Scientist: The target is a PqqD family protein from Bacillota.

Target sequence: MKKNNNVISENYLERKPARPEGISWSADENGIVTLDIENTGAFNRIAQKLLKKPKVTHIHLDEIGSFVWPLLDGEKNIIELGKEVEKHFGEKANPLYERLAKYFQILDSYHFVEWK

Starting nanobody, numbered sequentially: DVQLQASGGGSVQAGGSLRLSCVASQNNKKIAWMGWYRQVPGSQRERVALISAKYNIFAGSVEGRFTISRDNAKNSIYLQMNNLKPEDSAVYYCRAETNKDYWGQGTQVTVSS

This is the structural model for those sequences.
Amino acid sequence: MKKNNNVISENYLERKPARPEGISWSADENGIVTLDIENTGAFNRIAQKLLKKPKVTHIHLDEIGSFVWPLLDGEKNIIELGKEVEKHFGEKANPLYERLAKYFQILDSYHFVEWK
Amino acid sequence: DVQLQASGGGSVQAGGSLRLSCVASQNNKKIAWMGWYRQVPGSQRERVALISAKYNIFAGSVEGRFTISRDNAKNSIYLQMNNLKPEDSAVYYCRAETNKDYWGQGTQVTVSS
Repeated sequence: MKKNNNVISENYLERKPARPEGISWSADENGIVTLDIENTGAFNRIAQKLLKKPKVTHIHLDEIGSFVWPLLDGEKNIIELGKEVEKHFGEKANPLYERLAKYFQILDSYHFVEWK
Repeated sequence: DVQLQASGGGSVQAGGSLRLSCVASQNNKKIAWMGWYRQVPGSQRERVALISAKYNIFAGSVEGRFTISRDNAKNSIYLQMNNLKPEDSAVYYCRAETNKDYWGQGTQVTVSS
């Protein structure tokens, strides 16, 4: 039973995140990434027509999350990604690995990350 | 739509240098992140370098030897490759970091010992 090994455990930080295929996203001129979630399913389609709810929900990443996003290629583990973040952001990234773990936890909950 | 064309490849002896160019055609959109990737036949493409307005990021195997630059007036990025090694031999591709899966044509770099 390894599900309660925390996001900060040694084994978790050795995992290699990758962006799944088919994720819709864009970046603005400052490099800030927006991830798109399609609101699918029969009930959501009815709500889109009757209540004019949008087909897509937009999730805006912060500056550090946006920096990390293009690096997710399944080749670097979280420790290595953290070193890149520290190199470019310094103390602004603290507490570094707690923030990264939370970032991946959120992405995982939306299925925006695959683990290699 | 964004179309990317890489050029500047060729053959060079180990220790030599090459400069790759990539011209982007885009229809009125800025692209925040662009990069260079390389591929040896039978292997996955690997990221070599990324560039944005603020940051340059390199693979560890090329750090210190390669530099990346961008000329927004020409819609171009460049990869300066110095102290080339035989293991740098590959087809090099440029990419706009978007959710689109188009790579375009690459340029062959061959480094002989």

Colleague: All structures, and every verdict on binding, come from computation rather than measurement.

Scientist: What does Ala53Pro + Asn99Ser do?

Colleague: Predicted binding is greatly improved, and this design becomes the parent. In CDR2, Pro53 meets target Asn30, where alanine had no stable contact. In CDR3, Ser99 keeps asparagine's packing on target Trp25, adding Ser24 and a hydrogen bond to the Trp25 backbone. Binder Trp33 also gains a hydrogen bond to the target's Gly31 backbone. Proline may stiffen its loop while the small serine fits closer, but their contributions can't be separated.

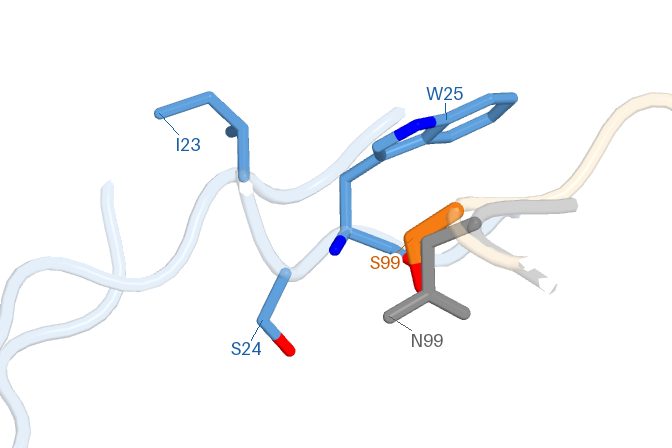
Asn99Ser beside target Ile23, Ser24 and Trp25, with the old side chain gray, the new one orange and target residues blue. Here and below, any dashes link polar atoms that lie close in one sampled model; only those that persist from model to model count as bonds in the text.

Scientist: And Ile57Tyr + Thr98Trp?

Colleague: It ranks far lower. Ile57 in CDR2 lay against the target's helical Phe67 and Leu71; tyrosine keeps Leu71 but trades Phe67 for Glu84. Trp98 in CDR3, like threonine, only grazes target Trp25. The bond to Gly31 disappears too, so the added bulk may unsettle the fit.

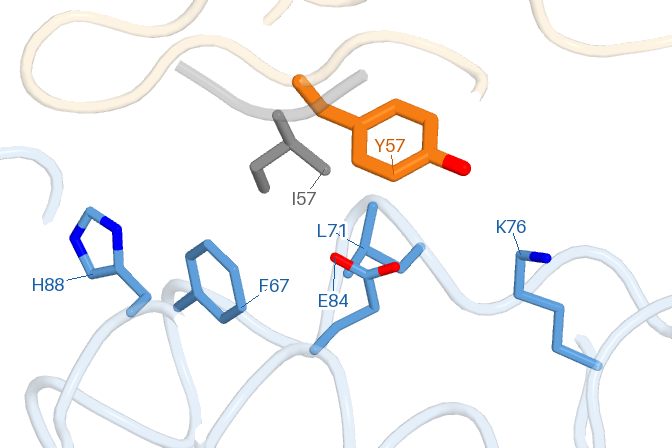
Ile57Tyr with target Phe67, Leu71 and Glu84.

Scientist: How about Pro53Tyr + Tyr55Trp + Asn56Ile, all in CDR2?

Colleague: That is a poorer predicted binder. Tyr55 hydrogen-bonded to target Glu63 and nestled against Phe67, His88 and Phe89; tryptophan loses that bond and the His88 packing. Tyr53 touches target Glu29 instead of Asn30, and the Gly31 bond goes. Ile56 retains the hydrogen bond to His88, which uses the binder's backbone.

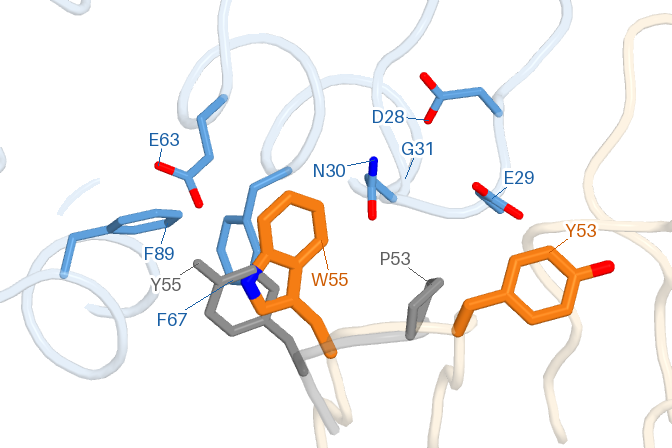
Tyr55Trp and Pro53Tyr with target Glu29, Asn30, Glu63, Phe67 and Phe89.

Scientist: What about Ala32Gly + Thr98Ile?

Colleague: It comes out far behind in the prediction, with no reliable placement on the target. Ala32 in CDR1 only brushed target Ala27, Asp28 and Gly31, and Thr98 brushed Trp25. Such light contacts don't explain the drop, though glycine might loosen the loop.

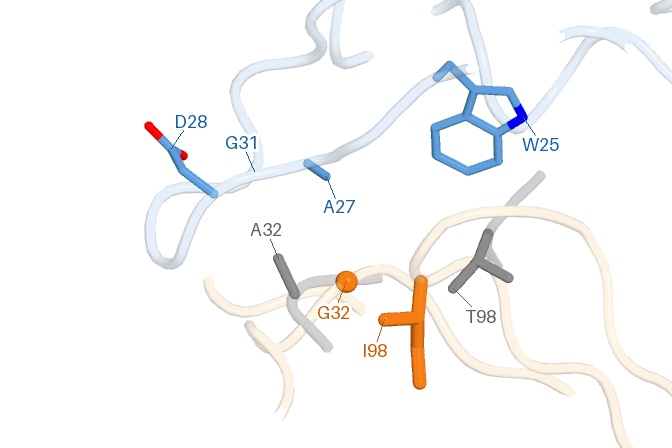
Ala32Gly and Thr98Ile near target Trp25, Ala27, Asp28 and Gly31.

Scientist: And Lys30Thr + Tyr55His?

Colleague: This ranks higher and becomes the parent. His55 keeps tyrosine's packing on target Phe67, His88 and Phe89, but hydrogen-bonds to His88 instead of Glu63. Binder Ile57 also reaches target Glu84. Position 30 in CDR1 makes no lasting contact with either side chain, so the compact polar ring at 55 is the likelier cause, though it isn't isolated.

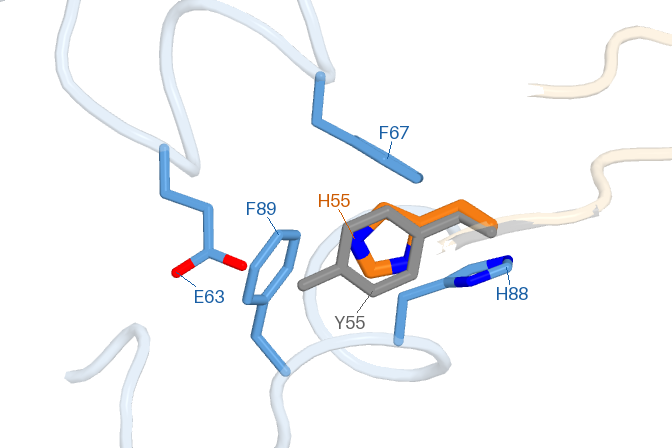
Tyr55His among target Glu63, Phe67, His88 and Phe89.

Scientist: What happens with Ala32Leu + Leu50Tyr + Lys54Glu?

Colleague: Predicted binding is sharply reduced, and no dependable complex emerges. Lys54 in CDR2 formed a salt bridge with target Glu63, so glutamate could bring repulsion. Ala32 and Leu50, the latter lightly touching target Pro70 and Leu71, both grow and might crowd the interface.

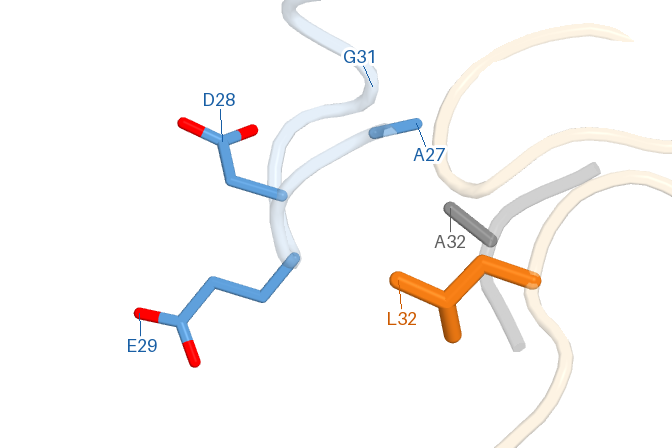
Ala32Leu near target Ala27, Asp28, Glu29 and Gly31.

Scientist: And Leu50His + Asn56Tyr?

Colleague: It ranks much lower, again without a trustworthy pose. Histidine puts a polar ring by the target's nonpolar Pro70 and Leu71, plausibly a worse match than leucine. Asn56 had only slight contact with target His88, and tyrosine's effect there is unclear.

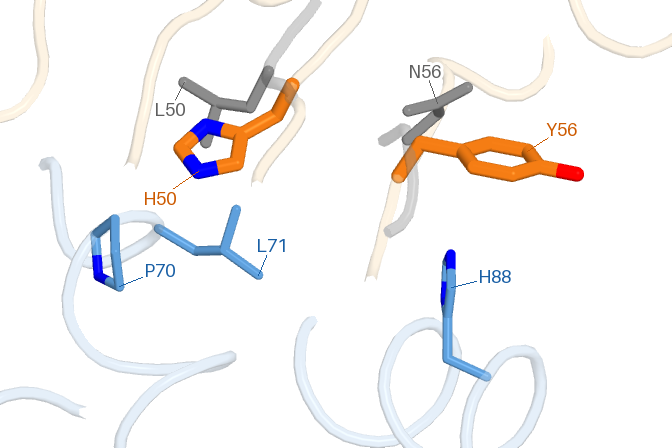
Leu50His and Asn56Tyr near target Pro70, Leu71 and His88.

Scientist: What of Pro53Leu + Ser99Ala?

Colleague: The pair is predicted to weaken binding greatly, leaving the placement uncertain. Pro53 rested on target Asn30, and Ser99 bonded to the Trp25 backbone. Losing proline's rigidity or serine's hydroxyl could each matter.

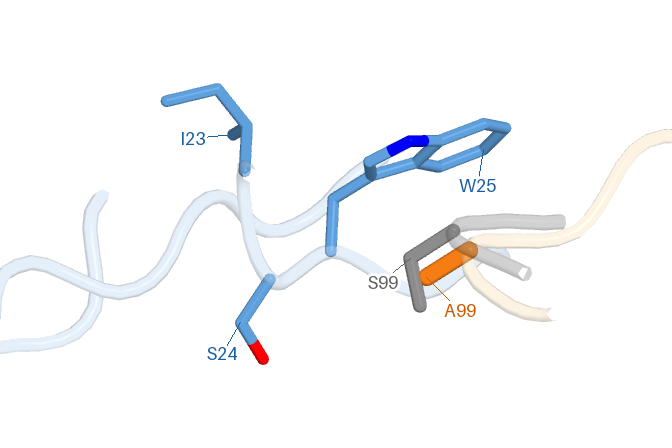
Ser99Ala beside target Ile23, Ser24 and Trp25.

Scientist: And Phe58Ile + Glu97Ser?

Colleague: It is a much poorer predicted binder. Phe58 in CDR2 skimmed target Glu84, whereas isoleucine finds no steady partner. Glu97 in CDR3 skimmed target Arg19 and Trp25, and serine settles on Trp25. The nanobody shifts: its Trp33 loses Phe67 and the Gly31 bond, and His55 stops packing on His88. Lightly contacting residues may still help set the orientation.

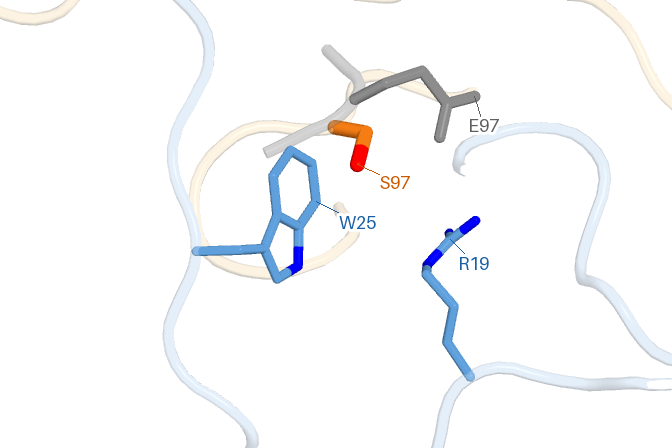
Glu97Ser near target Arg19 and Trp25.

Scientist: How does Leu50Asn + Ile57Phe + Thr98Asp fare?

Colleague: It falls far behind in the prediction. Phe57 keeps target Leu71 and Glu84 and reaches Lys76, but abandons Phe67, as tyrosine did. Polar Asn50 loses leucine's light touch on Pro70. Asp98 gains a backbone hydrogen bond to target Trp25, while Ser99 loses its own.

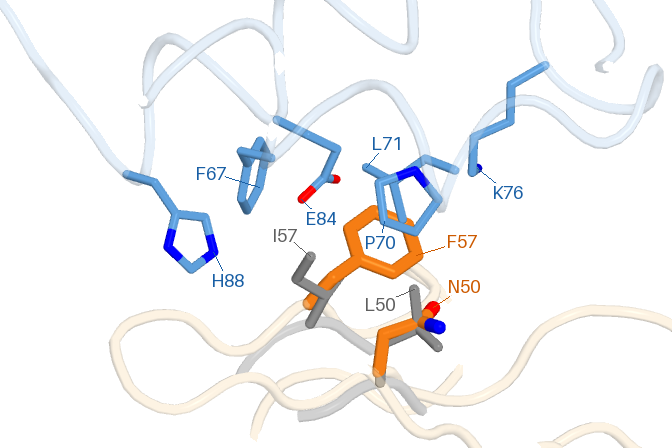
Ile57Phe and Leu50Asn with target Phe67, Pro70, Leu71, Lys76 and Glu84.

Scientist: And Lys29Thr + Ser99Gln?

Colleague: Predicted binding is greatly reduced. Gln99 still lies against target Ser24 and Trp25, but lacks serine's hydrogen bond, perhaps because it is too long. Position 29 in CDR1 has no stable contact before or after, which points toward 99 without proving it.

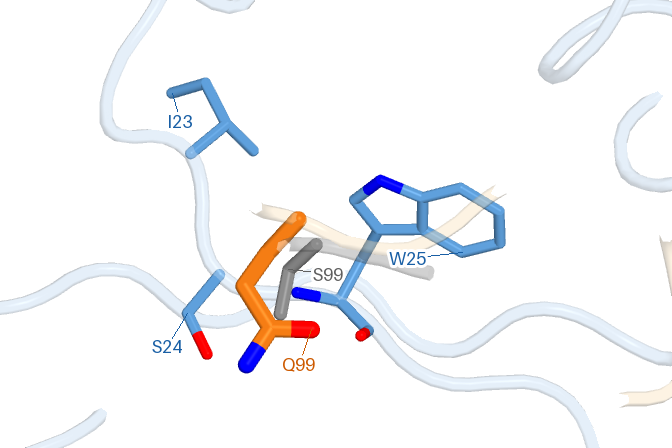
Ser99Gln beside target Ile23, Ser24 and Trp25.

Scientist: What about Pro53Val + Glu97Asp?

Colleague: It ranks far lower. Valine keeps the contact with target Asn30, and Asp97 gains a salt bridge to Arg19 and packing on Trp25. However, binder Trp33 loses its Gly31 bond, framework Arg47 stops packing on target Leu71, and Ser99 leaves Ser24. The new charge pair apparently doesn't compensate.

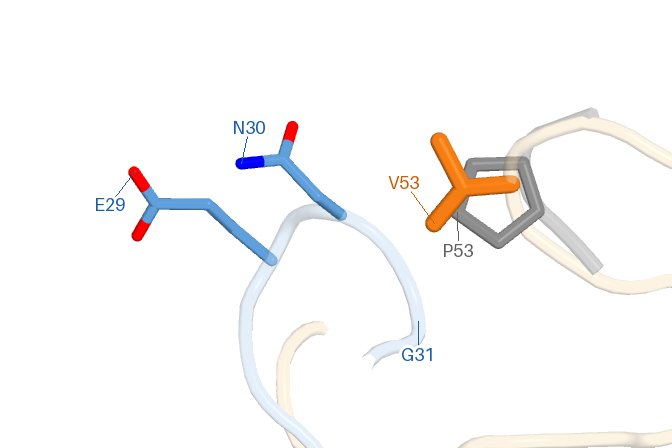
Pro53Val next to target Glu29, Asn30 and Gly31.

Scientist: And Leu50Arg + Phe58Trp + Thr98Phe?

Colleague: These are predicted to weaken binding severely, with no credible docking. All three original side chains touched the target lightly, and all three replacements are larger. Crowding, or a charge beside target Pro70 and Leu71, could be responsible.

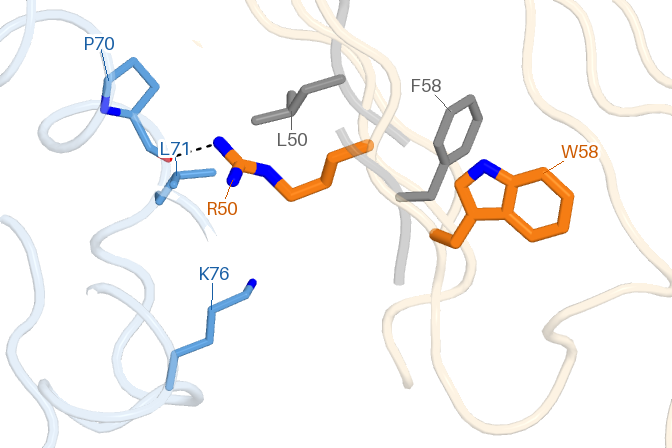
Leu50Arg and Phe58Trp near target Pro70, Leu71 and Lys76.

Scientist: What does Leu50His + Asn56Gln + Ile57Leu give?

Colleague: A far poorer predicted binder. His50 packs on target Pro70, Gln56 still only grazes His88, and Leu57 keeps Phe67 and Leu71 while swapping Glu84 for His88. The losses lie mostly elsewhere: binder Trp33 gives up Phe67 and its Gly31 bond for target Trp25, Ala27 and Val33, and Arg47 loses its Leu71 packing.

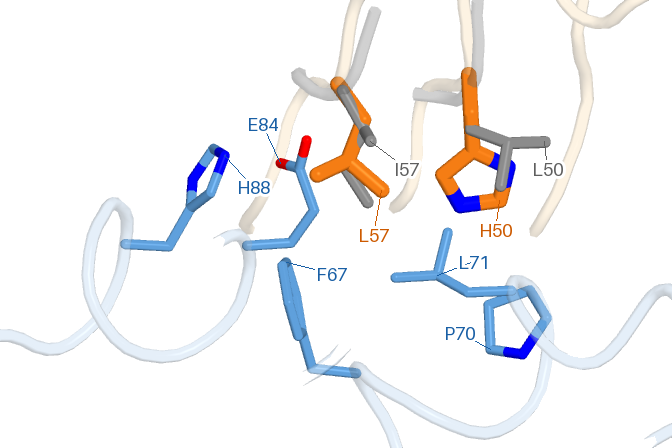
Ile57Leu and Leu50His with target Phe67, Pro70, Leu71, Glu84 and His88.

Scientist: And His55Leu + Thr98Ile?

Colleague: It ranks much lower and yields no convincing pose. Leucine can reproduce neither histidine's aromatic packing among target Phe67, His88 and Phe89 nor its hydrogen bond. But Thr98Ile also appeared in an earlier design that lost its pose, so either replacement could be the cause.

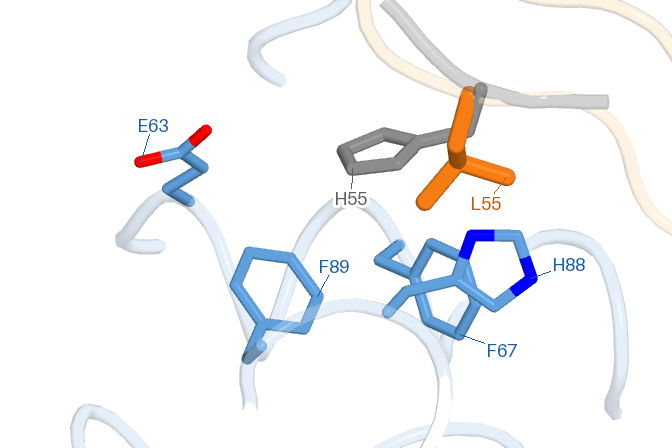
His55Leu, laid onto the parent's pose, among target Glu63, Phe67, His88 and Phe89.

Scientist: What about Trp33His + Ile57Val + Glu97Ile?

Colleague: Predicted binding is improved, and all three are kept. His33 in CDR1 loses target Phe67 but preserves the Gly31 bond and Pro70 packing. Val57 keeps isoleucine's partners, and Ile97 lies on Pro70, a nonpolar match that glutamate lacked. Framework Tyr37 and Arg47 gain hydrogen bonds to target Asp73 and Glu75, respectively, while Lys54's salt bridge and Ser99's packing go. Smaller side chains may let the framework approach, though no single replacement can be credited.

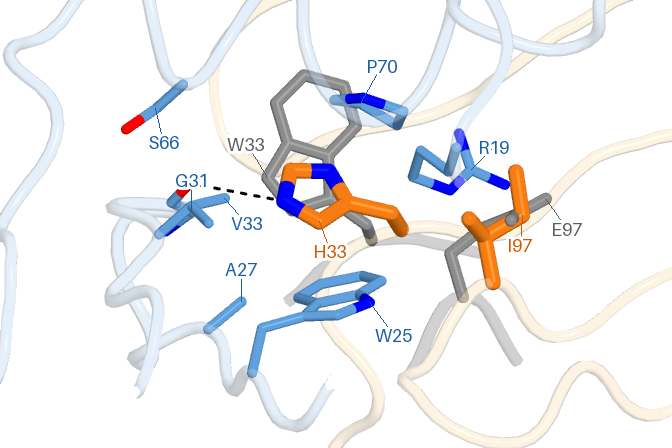
Trp33His and Glu97Ile with target Arg19, Trp25, Gly31 and Pro70.

Scientist: Which design is best overall?

Colleague: That last one, which ranks far above the start and has a confidently predicted interface. It carries Lys30Thr + Trp33His + Ala53Pro + Tyr55His + Ile57Val + Glu97Ile + Asn99Ser.

Final sequence: DVQLQASGGGSVQAGGSLRLSCVASQNNKTIAHMGWYRQVPGSQRERVALISPKHNVFAGSVEGRFTISRDNAKNSIYLQMNNLKPEDSAVYYCRAITSKDYWGQGTQVTVSS

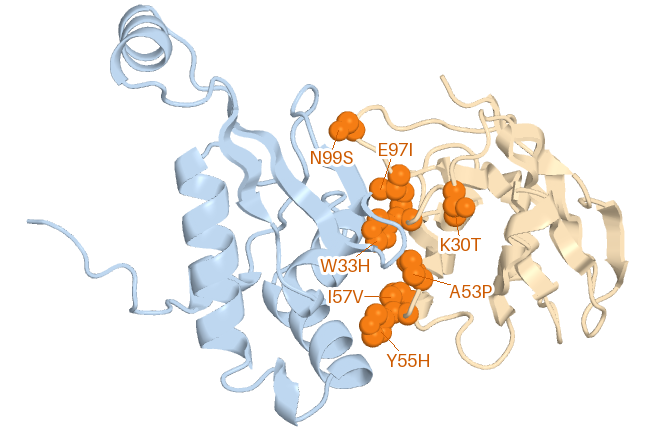
The final complex, with the target pale blue, the binder pale orange and side chains that differ from the start as orange spheres.

Scientist: So what does this target want from a binder?

Colleague: The predictions favor compact nonpolar side chains on its helical patch: Val57 or Ile57 against target Phe67 and Leu71, and Leu50 and Ile97 against Pro70. At 55 they favor histidine, which packs among the target's aromatic rings and bonds to His88.

Along the target's strands and loops, they favor Pro53 at Asn30, His33 bonding to the Gly31 backbone, and a small polar Ser99 bonding to the Trp25 backbone. The framework contributes too, with Tyr37 and Arg47 holding target Asp73, and the binder's Glu63 pairing with target Lys87.

They disfavor aromatic rings at 57 and replacing Leu50, Pro53, Thr98 or Ser99, and every design that lost the Gly31 bond ranked lower. Because replacements always came in groups, these preferences remain inferences.